The target is a tetratricopeptide repeat protein from Cyanobacteriota. The site on it is largely helical, with a loop near the C-terminus along one edge, and it mixes charged side chains with hydrophobic ones. The binder is an antibody Fv, made up of a VH and a VL domain.

Target sequence: MQGDQNCYESHEWNWQLYTKTGNQRMQANLYQEAQQAYQQAVDLAKSLLSQAKHTATHPDAIHVYVVSCHNLADCFLAMGDARQAEAILQQAYTEIIDTMNQSSFSKDLRFEALKALKIASCEMHSFYQQQNQLTSANKVMQDAIASAKVFLAQFQIQQIYP

Starting design: VH: EVQLVESGGGLVQPGGSLRLSCAASGLTIYNSEMSWVRQAPGKGLEWVSVFFYRSYTDNADSVKGRFTISRDNSKNTLYLQMNSLRAEDTAVYYCARHTFSGYMDVWGQGTTVTVSS VL: DIQMTQSPSSLSASVGDRVTITCRASQSIYSELNWYQQKPGKAPKLLIYAASKLQSGVPSRFSGSGSGTDFTLTISSLQPEDFAIYYCQEDLDMTFPTTFGPGTKVDIK

Co-folded model of the target and the binder:
């Protein structure tokens, strides 16, 4: 417990450092350096999320992971690599769905994943619109809404979705 | 270190327009959810508009079609364009940052809008 | 839309009193409820998030409890600086408008 807390805090500090470095390199149009920093941030965010799953603490770790994936996607798009941008966007989306659907994880973590689903689906929708893939853009939104409704029904919550 | 500073309030006649600004420092608004929340004199808090994440917005029904939220990432500034103003729009307007979990942990000090003949 | 109510609308209390304020949602919001304090002429300040989690820098005399539809803010021993208006807010899904409760005013008796 004490050792796990120190490890999480150390990884979180390093995650902040790599994220700031990636942002600075992006602002300077140094995309290859930004990619390297953001990849480190994604790897650390995955470790933070894994710790949150095991310890039933830090339910916000899913947001750290999703933002890190999206920063890397932005970097790939700036480099003209739409294929890798799509892959990392899908990686974030899949992680959200897997987290929501794992009943052994804490309810707090699963609910934070539901909140992250809104952001991730909007980002994938925007990506597909920019790529002129309108059918894929619509399908992402429809699938996300359906997943949210199924999840909320497990908690007897009735949300109005369009 | 994190601050939100609103500006652009003032006295305006019914039917007029104003643009409010919210300059952020110590945070990057690109990856943040940002809202405008207003408070009429002697009344409670009313959510007005949100810019969430990178491109999405929503407005309260009471202002839909009249107010437009936007941002300028290069200036790290959020805006609220208010058109067709009415007396009931008179309020202090706050900007606020949402965390990713949705709660508003950073508030500006507000800017006052008075709609009066 | 989720409707939020607060009870009481106002109360008078003495320094040292235990104060309890309630907030009710029109449907279950799990633990997605926040509490804010607002003093006259000042911006709101976050006290409690996720129903029961204390914001950094907020005194430990403040606590939150509840889940589902019924939530409570408790001040264990009221201090002079706690005379303010307290608002609850639901944030279940940021795709839908967030809703504030109407507020509870805490005054000096």
């Amino acid at each position: 417990m004490q050792g796990d807390q120190n490890c999480y805090e150390s990884h979180e500090w390093n995650w902040q450092l790599y994220t700031k470095t990636g942002n600075q390199r992006m602002q300077a149009n140094l995309y290859q350096e930004a990619q390297q920093a953001y990849q480190q941030a994604v790897d650390l965010a995955k470790s933070l999320l894994s710790q949150a799953k095991h310890t039933a603490t830090h339910p916000d770790a899913i947001h750290v992971y999703v933002v890190s994936c999206h920063n890397l996607a932005d970097c790939f798009l700036a480099m003209g690599d739409a294929r890798q941008a799509e892959a990392i966007l899908q990686q974030a989306y899949t992680e959200i769905i897997d987290t929501m659907n794992q009943s052994s994880f804490s309810k707090d973590l699963r609910f934070e994943a539901l909140k992250a689903l809104k952001i991730a689906s909007c980002e994938m929708h925007s990506f597909y619109q920019q790529q002129n893939q309108l059918t894929s853009a619509n399908k992402v939104m429809q699938d996300a809404i359906a997943s949210a409704k199924v999840f909320l029904a497990q908690f007897q919550i009735q949300q109005i979705y369009p | 270190e994190v601050q939100l500073v609103e500006s652009g309030g003032g006295l305006v006649q019914p039917g007029g327009s104003l643009r409010l600004s919210c300059a952020a420092s110590g945070l990057t608004i690109y990856n943040s959810e940002m809202s405008w929340v207003r408070q009429a004199p002697g009344k409670g808090l009313e959510w007005v508009s949100v810019f969430f994440y990178r491109s999405y917005t929503d407005n309260a029904d009471s202002v839909k079609g009249r107010f437009t939220i936007s941002r300028d990432n290069s200036k790290n500034t959020l805006y609220l364009q208010m058109n067709s103003l009415r007396a009931e729009d008179t309020a202090v307007y706050y900007c606020a940052r949402h965390t990713f979990s949705g709660y508003m942990d950073v508030w500006g000090q507000g800017t006052t809008v008075t709609v009066s003949s | 839309d989720i409707q939020m109510t607060q009870s009481p609308s106002s109360l008078s209390a003495s320094v040292g009193d235990r104060v309890t304020i309630t907030c009710r949602a029109s449907q279950s919001i799990y633990s997605e409820l926040n509490w804010y304090q607002q003093k006259p002429g000042k911006a709101p300040k976050l006290l409690i998030y996720a129903a029961s989690k204390l914001q950094s820098g907020v005194p430990s005399r403040f606590s939150g409890s509840g889940s589902g539809t019924d939530f409570t803010l408790t001040i264990s021993s009221l201090q002079p600086e706690d005379f303010a208006i307290y608002y609850c807010q639901e944030d279940l899904d940021m795709t839908f408008p967030t809703t504030f409760g109407p507020g509870t005013k805490v005054d000096i008796k």

All structures and binding outcomes described here come from computation, not measurement. Numbering is sequential along each chain. Binder residues carry the label VH or VL, and unlabelled residues belong to the target.

## Step 1: Conservative mutations in both chains

The starting design receives VH I29L/F52Y/S55T and VL D93S. VH I29 and VH S55 have no steady contact with the target, VH F52 grazes K118, and VL D93 lies just within reach of K118, Q159 and Y161.

The predicted effect is positive, and all four mutations are carried forward. VH Y52 now rests against K118, while VL S93 lightly touches K118 and I160. The closer fit at K118 may explain the gain, although no mutation can be credited separately.

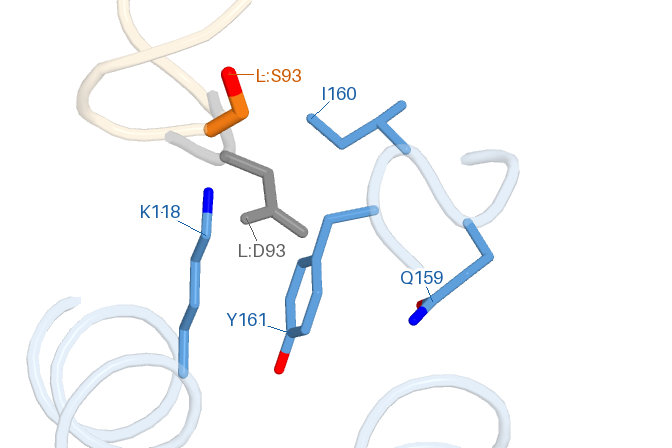
VL D93S beside K118, Q159, I160 and Y161, with the old side chain in gray, the new one in orange and target residues in blue. These views use one predicted model apiece and draw its polar contacts as dashes; a bond that most other predictions lack is treated as absent in the text.

## Step 2: An acid in CDR-H3

VH H98E replaces a histidine that makes no lasting contact with the target.

By the model, the variant is about as likely to bind as the best design so far, and it is not kept. The glutamate also stays clear of the target. Elsewhere, VH F100 reaches I119 and VL D91 forms a salt bridge with K115, while VL Y30 leaves F155.

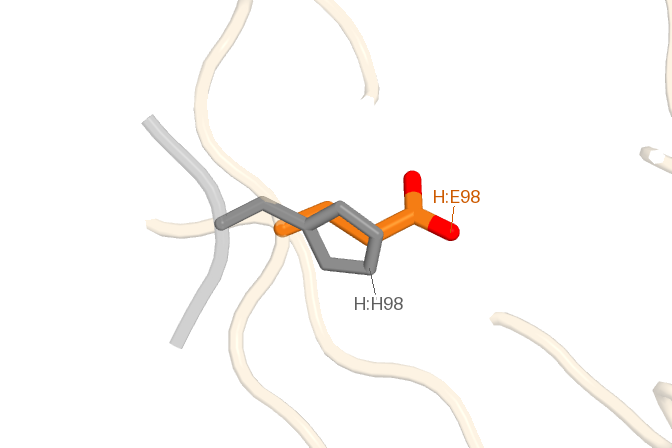
VH H98E, with no target residue near enough to draw.

## Step 3: An acid in CDR-H1

VH T28D alters a threonine that likewise has no steady partner on the target.

The predicted effect is neutral, so the threonine stays. The aspartate only brushes N23, and new contacts from VH N31 and VH Y53 to V67 bring no evident benefit.

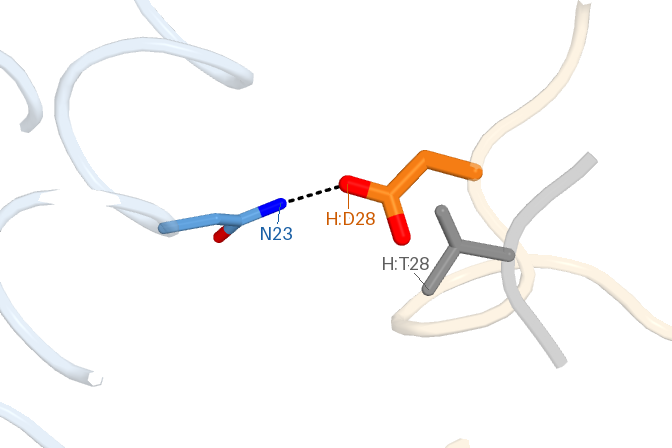
VH T28D near target residue N23.

## Step 4: CDR-H2 and the CDR-H3 serine

VH Y53N/R54M/Y56K/S101E changes four interface residues. VH Y53 hydrogen-bonds to H70 and lies against I119 and E123, while VH R54 touches H70, bonds to N71 and forms a salt bridge with D74. VH Y56 hydrogen-bonds to E123 and the backbone of C122. VH S101 bonds to E112 and, through its own backbone, to K115.

The combination is predicted to destabilize the complex severely and is dropped. The model cannot place this binder reliably, so its contacts are unknown. Plausibly, too many polar links disappear at once, and the new glutamate may also repel E112.

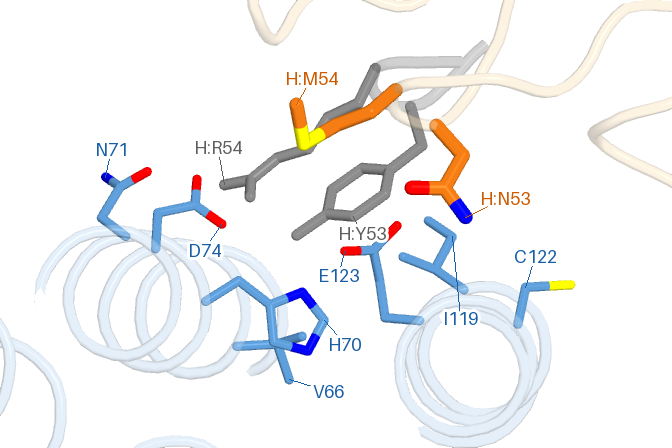
VH Y53N/R54M laid onto the earlier design's pose, with H70, N71, D74, I119 and E123 among the target residues shown.

## Step 5: Aromatics at the margins

Here VH N31Y/T99S/M104I is combined with VL S93F. VH N31 skims V67 and N71, VL S93 skims K118 and I160, and the other two residues have no steady target contact.

This variant is far less likely to bind, by the model, and is discarded. VH Y31 meets W15 and VL F93 meets L114 and L152, but the binder shifts. VH Y30 loses its hydrogen bond to D74, VH Y56 its bond to the C122 backbone, and VH Y52 its contact with K118. The larger rings may fit only by displacing the existing interface.

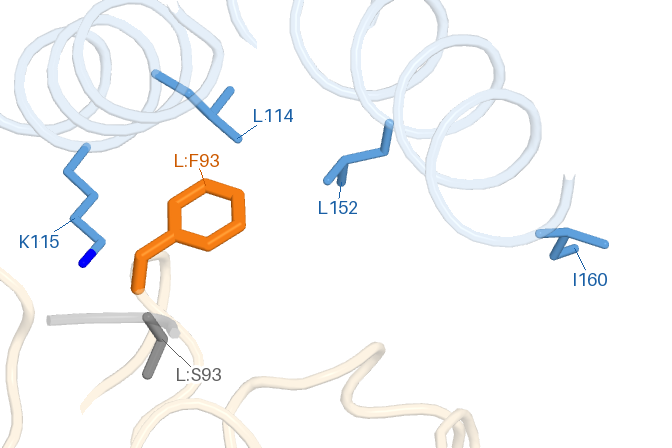
VL S93F with target residues L114, K115, L152 and I160.

## Step 6: A ring at VH 101

VH S101F, made alone, replaces the serine that hydrogen-bonds to E112 and K115.

The predicted effect is strongly negative, and the serine is retained. Phenylalanine keeps the backbone bond to K115 and presses against P59, D60 and E112, but cannot hydrogen-bond to the last. VL Y30 also loses K107 and D108, and VL L92 loses I157. This acidic spot appears to suit a small hydrogen-bond donor, and bulk here seems to disturb the VL contacts too.

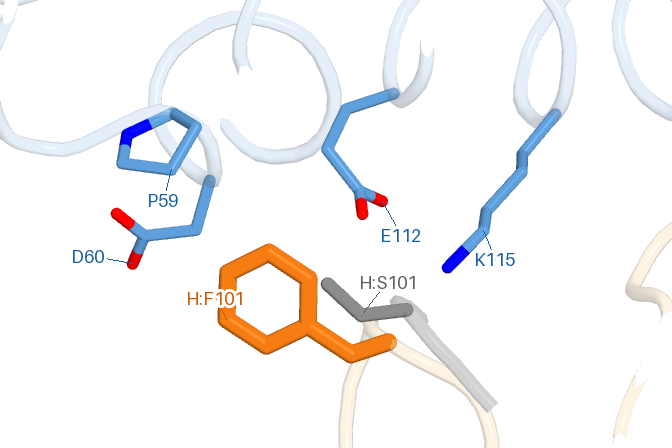
VH S101F with target residues P59, D60, E112 and K115.

## Step 7: The CDR-H2 arginine and CDR-L3

VH N31H/R54Y accompanies VL L92N/S93A. VH R54 engages H70, N71 and D74, and VL L92 sits among the hydrophobic F111, I157 and I160. VH N31 and VL S93 make only glancing contacts.

These mutations are predicted to destabilize the complex, and none is kept. In a shifted pose, VH Y54 bonds to the H70 backbone but offers D74 no charge, and VL N92 makes only faint contacts. VL A93 gains L114, K115 and K118, while VH Y53 and VH Y56 lose hydrogen bonds. Losing the salt bridge and the leucine's hydrophobic fit could both contribute.

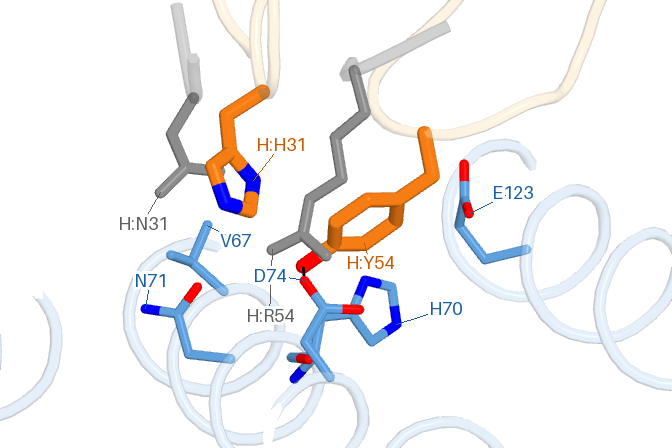
VH N31H/R54Y with target residues V67, H70, N71, D74 and E123.

## Step 8: Smaller side chains in VH

VH Y56S/S101A trims the tyrosine that binds C122 and E123 and the serine that binds E112 and K115.

The model makes binding less likely, so the best design so far stands. VH S56 has no steady contact, VH A101 keeps only the backbone bond to K115, and VH Y53 slips from E123. The missing hydrogen bonds to the target's glutamates are a likely cause, although the two mutations cannot be weighed separately.

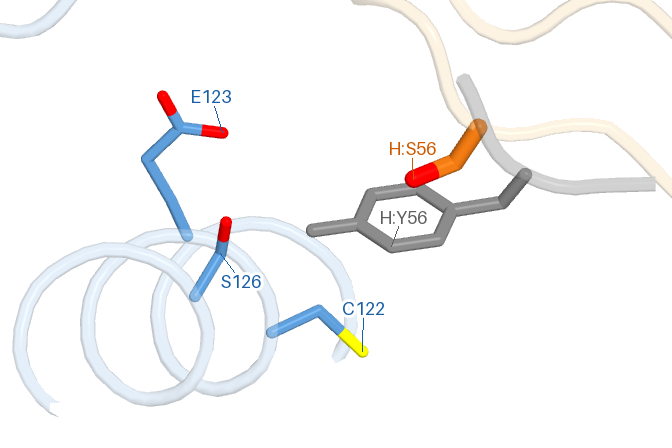
VH Y56S with target residues C122, E123 and S126.

## Step 9: Leucine at VH 100

VH F100L replaces a ring that lies against H63 and V67.

Predicted stability is essentially unchanged, and the phenylalanine remains. Leucine holds H63 but not V67, and VL Y30 loses F155. A smaller hydrophobic side chain therefore seems sufficient here.

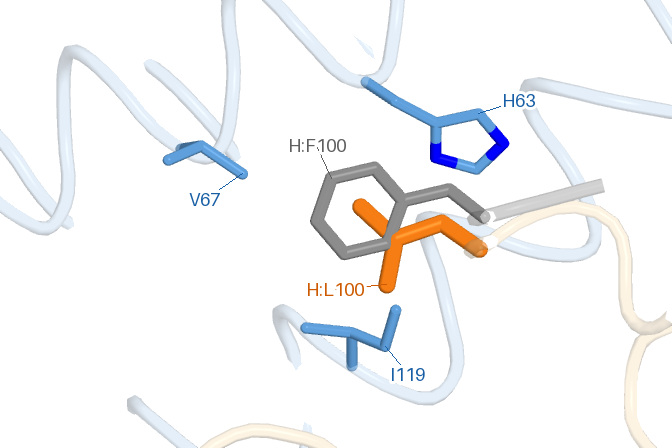
VH F100L with target residues H63, V67 and I119.

## Step 10: Charge and bulk in both chains

VH R54G/Y56R is paired with VL E32Q/T95W. The two VH residues bond to N71, D74, C122 and E123. VL E32 forms a salt bridge with K115 while lying near the like-charged E112, and VL T95 grazes K118.

A large negative effect is predicted, and the set is rejected. VH G54 has no steady contact, VH R56 retains only C122, and VL Q32 trades the salt bridge for a hydrogen bond. VL W95 spreads over L117, K118, A144, I145 and A148, but the pose moves and VH Y53 leaves H70. The added hydrophobic contact apparently cannot make up for the polar links lost.

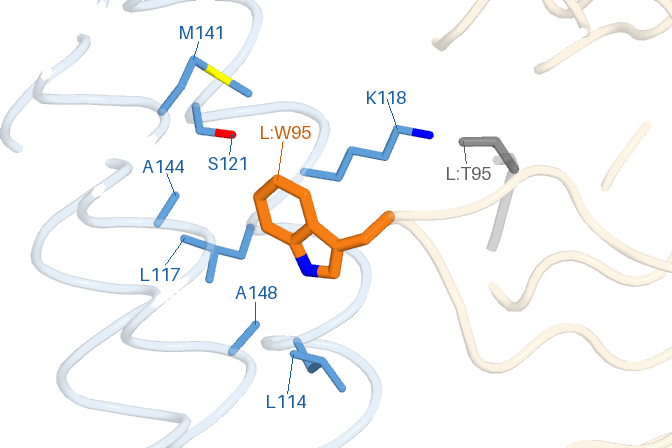
VL T95W, with the old binder laid onto the new pose, near target residues including L117, K118, A144 and A148.

## Step 11: Nonpolar residues in CDR-H2

VH R54V/Y56F removes the charge that pairs with D74 and the hydroxyl of the tyrosine that bonds to C122 and E123.

The pair is predicted to destabilize the complex and is set aside. VH V54 still touches D74 and VH F56 still touches C122, but neither makes a polar bond. VH Y52 also loses K118 and VH Y53 loses E123, although VL D91 gains a salt bridge with K115. The result suggests that this patch needs polar partners as well as a close fit.

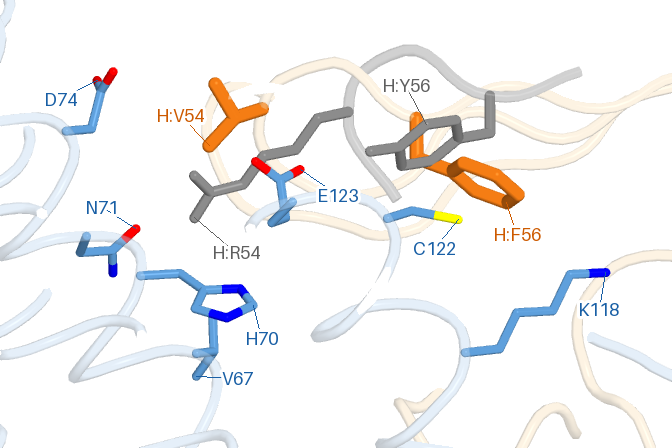
VH R54V/Y56F among target residues including H70, N71, D74, C122 and E123.

## Step 12: Tyrosines and serines in both chains

This step combines VH Y52A/S101T with VL S28Q/Y30L. VH Y52 leans on K118, VH S101 bonds to E112 and K115, and VL S28 brushes F155, Q156 and I157. VL Y30 lies against K107, F111 and F155 and hydrogen-bonds to D108.

Binding becomes much less likely, by the model, and nothing is carried forward. VL L30 keeps only F111, VL Q28 has no steady contact, and VH A52 scarcely reaches I119. VH T101 touches D60 and E112 but, despite its hydroxyl, keeps only the backbone bond to K115. The pose also shifts, loosening the hold on H70, so the damage is probably spread across the interface.

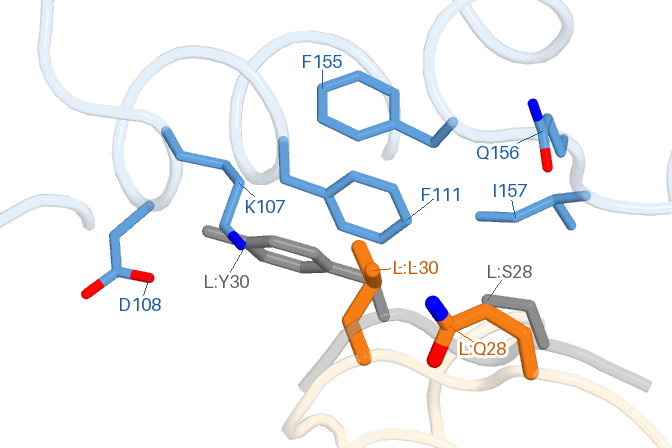
VL S28Q/Y30L with target residues K107, D108, F111, F155, Q156 and I157.

## Step 13: Aliphatic residues for tyrosines

VH Y56V and VL Y30L replace the tyrosine at C122 and E123 and the one at K107, D108, F111 and F155.

The predicted effect is negative, so both tyrosines stay. VH V56 still meets C122, and VL L30 meets F111 and F155, but the hydrogen bonds at both positions vanish. As in step 11, nonpolar contact alone seems an incomplete substitute.

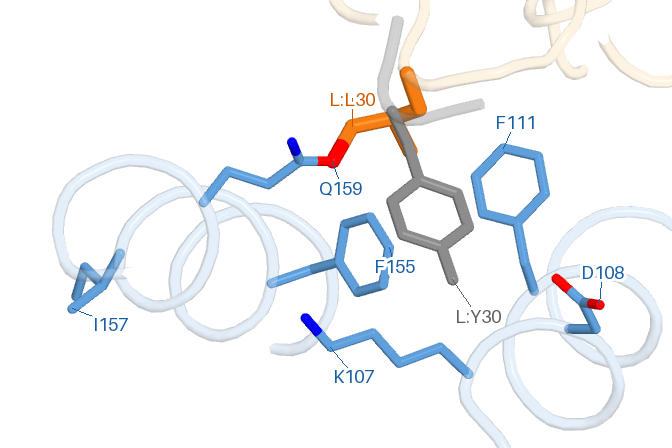
VL Y30L among target residues including K107, D108, F111 and F155.

## Step 14: CDR-L1 and CDR-L3

VL S31K/T95S changes a serine with no steady target contact and a threonine that just reaches K118.

Together they are predicted to stabilize the complex, and the variant becomes the best design so far. VL K31 lightly touches D108, VL S95 stays near K118, and VL D91 forms a salt bridge with K115. Meanwhile, VH Y52 leaves K118, VH Y53 leaves E123, and VH Y56 loses its bond to the E123 backbone. Better charge matching may help, but these mixed changes do not clearly explain the gain.

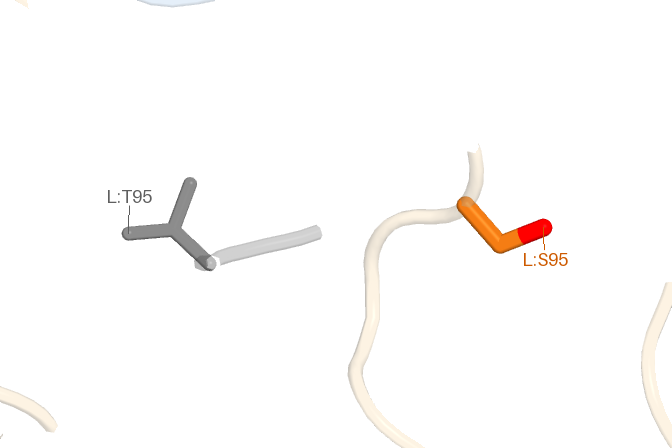
VL T95S, with the old binder laid onto the new pose and no target residue near enough to draw.

## Step 15: Position 30 in each chain

VH Y30K and VL Y30K are made together. At this stage VH Y30 rests on N23, while VL Y30 contacts K107 and F111 and bonds to D108.

The predicted effect is strongly negative, and both mutations are dropped. No reliable pose emerges, so any explanation is tentative. A lysine at VL 30 would give up aromatic contact with F111 and bring positive charge near K107, but the VH mutation may matter as well.

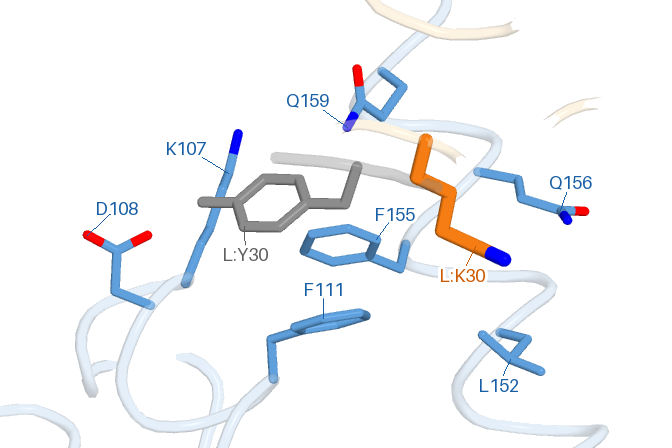
VL Y30K among target residues including K107, D108, F111 and F155.

## Step 16: Threonine at VH 33

VH E33T replaces a glutamate that only grazes I119.

The variant is more likely to bind, by the model, and the mutation is kept. The threonine itself has no steady target contact. However, VH Y52 regains K118, VL Y30 regains F155 and VL K31 forms a salt bridge with D108, while VH Y56 leaves C122 and VL D91 loses its bridge to K115. The benefit seems indirect: removing a charge beside the hydrophobic I119 may let the surrounding loops settle more favorably.

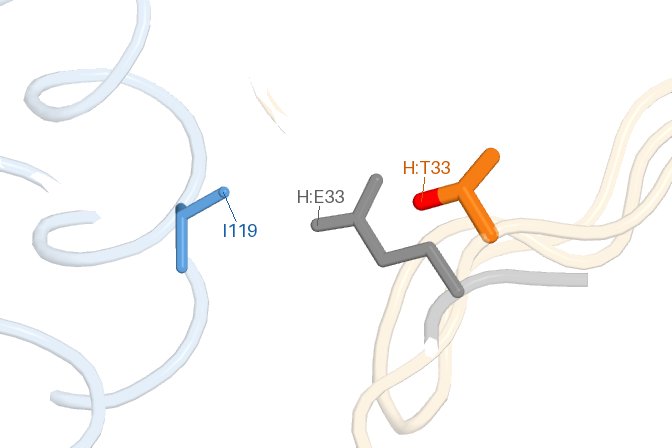
VH E33T beside target residue I119.

## The resulting design and its interface

The best design overall comes from step 16 and carries VH I29L/E33T/F52Y/S55T and VL S31K/D93S/T95S. By the model, it is far more likely to bind than the starting design, and its interface is predicted with confidence.

Final design: VH: EVQLVESGGGLVQPGGSLRLSCAASGLTLYNSTMSWVRQAPGKGLEWVSVFYYRTYTDNADSVKGRFTISRDNSKNTLYLQMNSLRAEDTAVYYCARHTFSGYMDVWGQGTTVTVSS VL: DIQMTQSPSSLSASVGDRVTITCRASQSIYKELNWYQQKPGKAPKLLIYAASKLQSGVPSRFSGSGSGTDFTLTISSLQPEDFAIYYCQEDLSMSFPTTFGPGTKVDIK

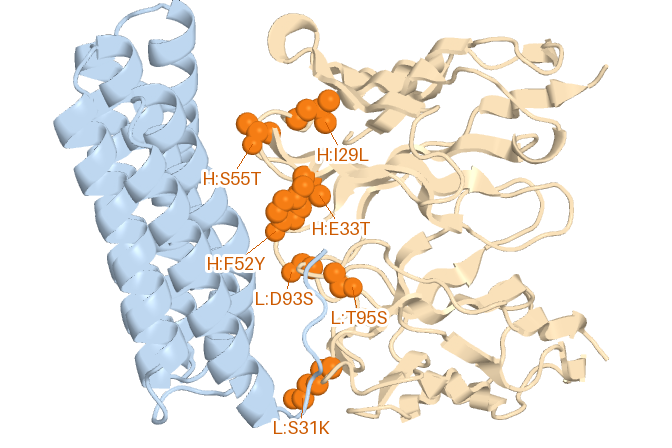
The whole final complex, with the target in pale blue, the binder in pale orange and side chains that differ from the start as orange spheres.

The predictions favor a binder that meets this target's acidic residues with positive charges or hydrogen-bond donors. Arginine at VH 54 bridges D74 and E123 and bonds to N71, tyrosine at VH 30 bonds to D74, and VL Y30 and VL K31 share D108. Serine at VH 101 serves E112, and every variant replacing it fares worse, with phenylalanine harmful on its own. In the reverse pairing, VL E32 meets the basic K115.

Aromatic and hydrophobic side chains carry much of the remaining modelled interface. VH Y52 and VH Y53 cover K118, I119 and H70, VL Y30 lies on F111 and F155, and VL L92 sits among F111, I157 and I160. VH 100, beside H63, accepts phenylalanine or leucine, and VH 33 does better with threonine than with glutamate. The case for tyrosine at VH 56 is less certain: variants lacking it all fare worse, but each carries other mutations, and it has no steady contact in the final complex.

The predictions argue against bulk at VH 101 and against exchanging polar bonds for purely nonpolar contact. Large aromatics at VH 31, VL 93 and VL 95 also warrant caution, since they appear only in combinations that shift the pose and fare much worse. What the predictions favor is modest change at the margins, with the side chains of the central interface left in place.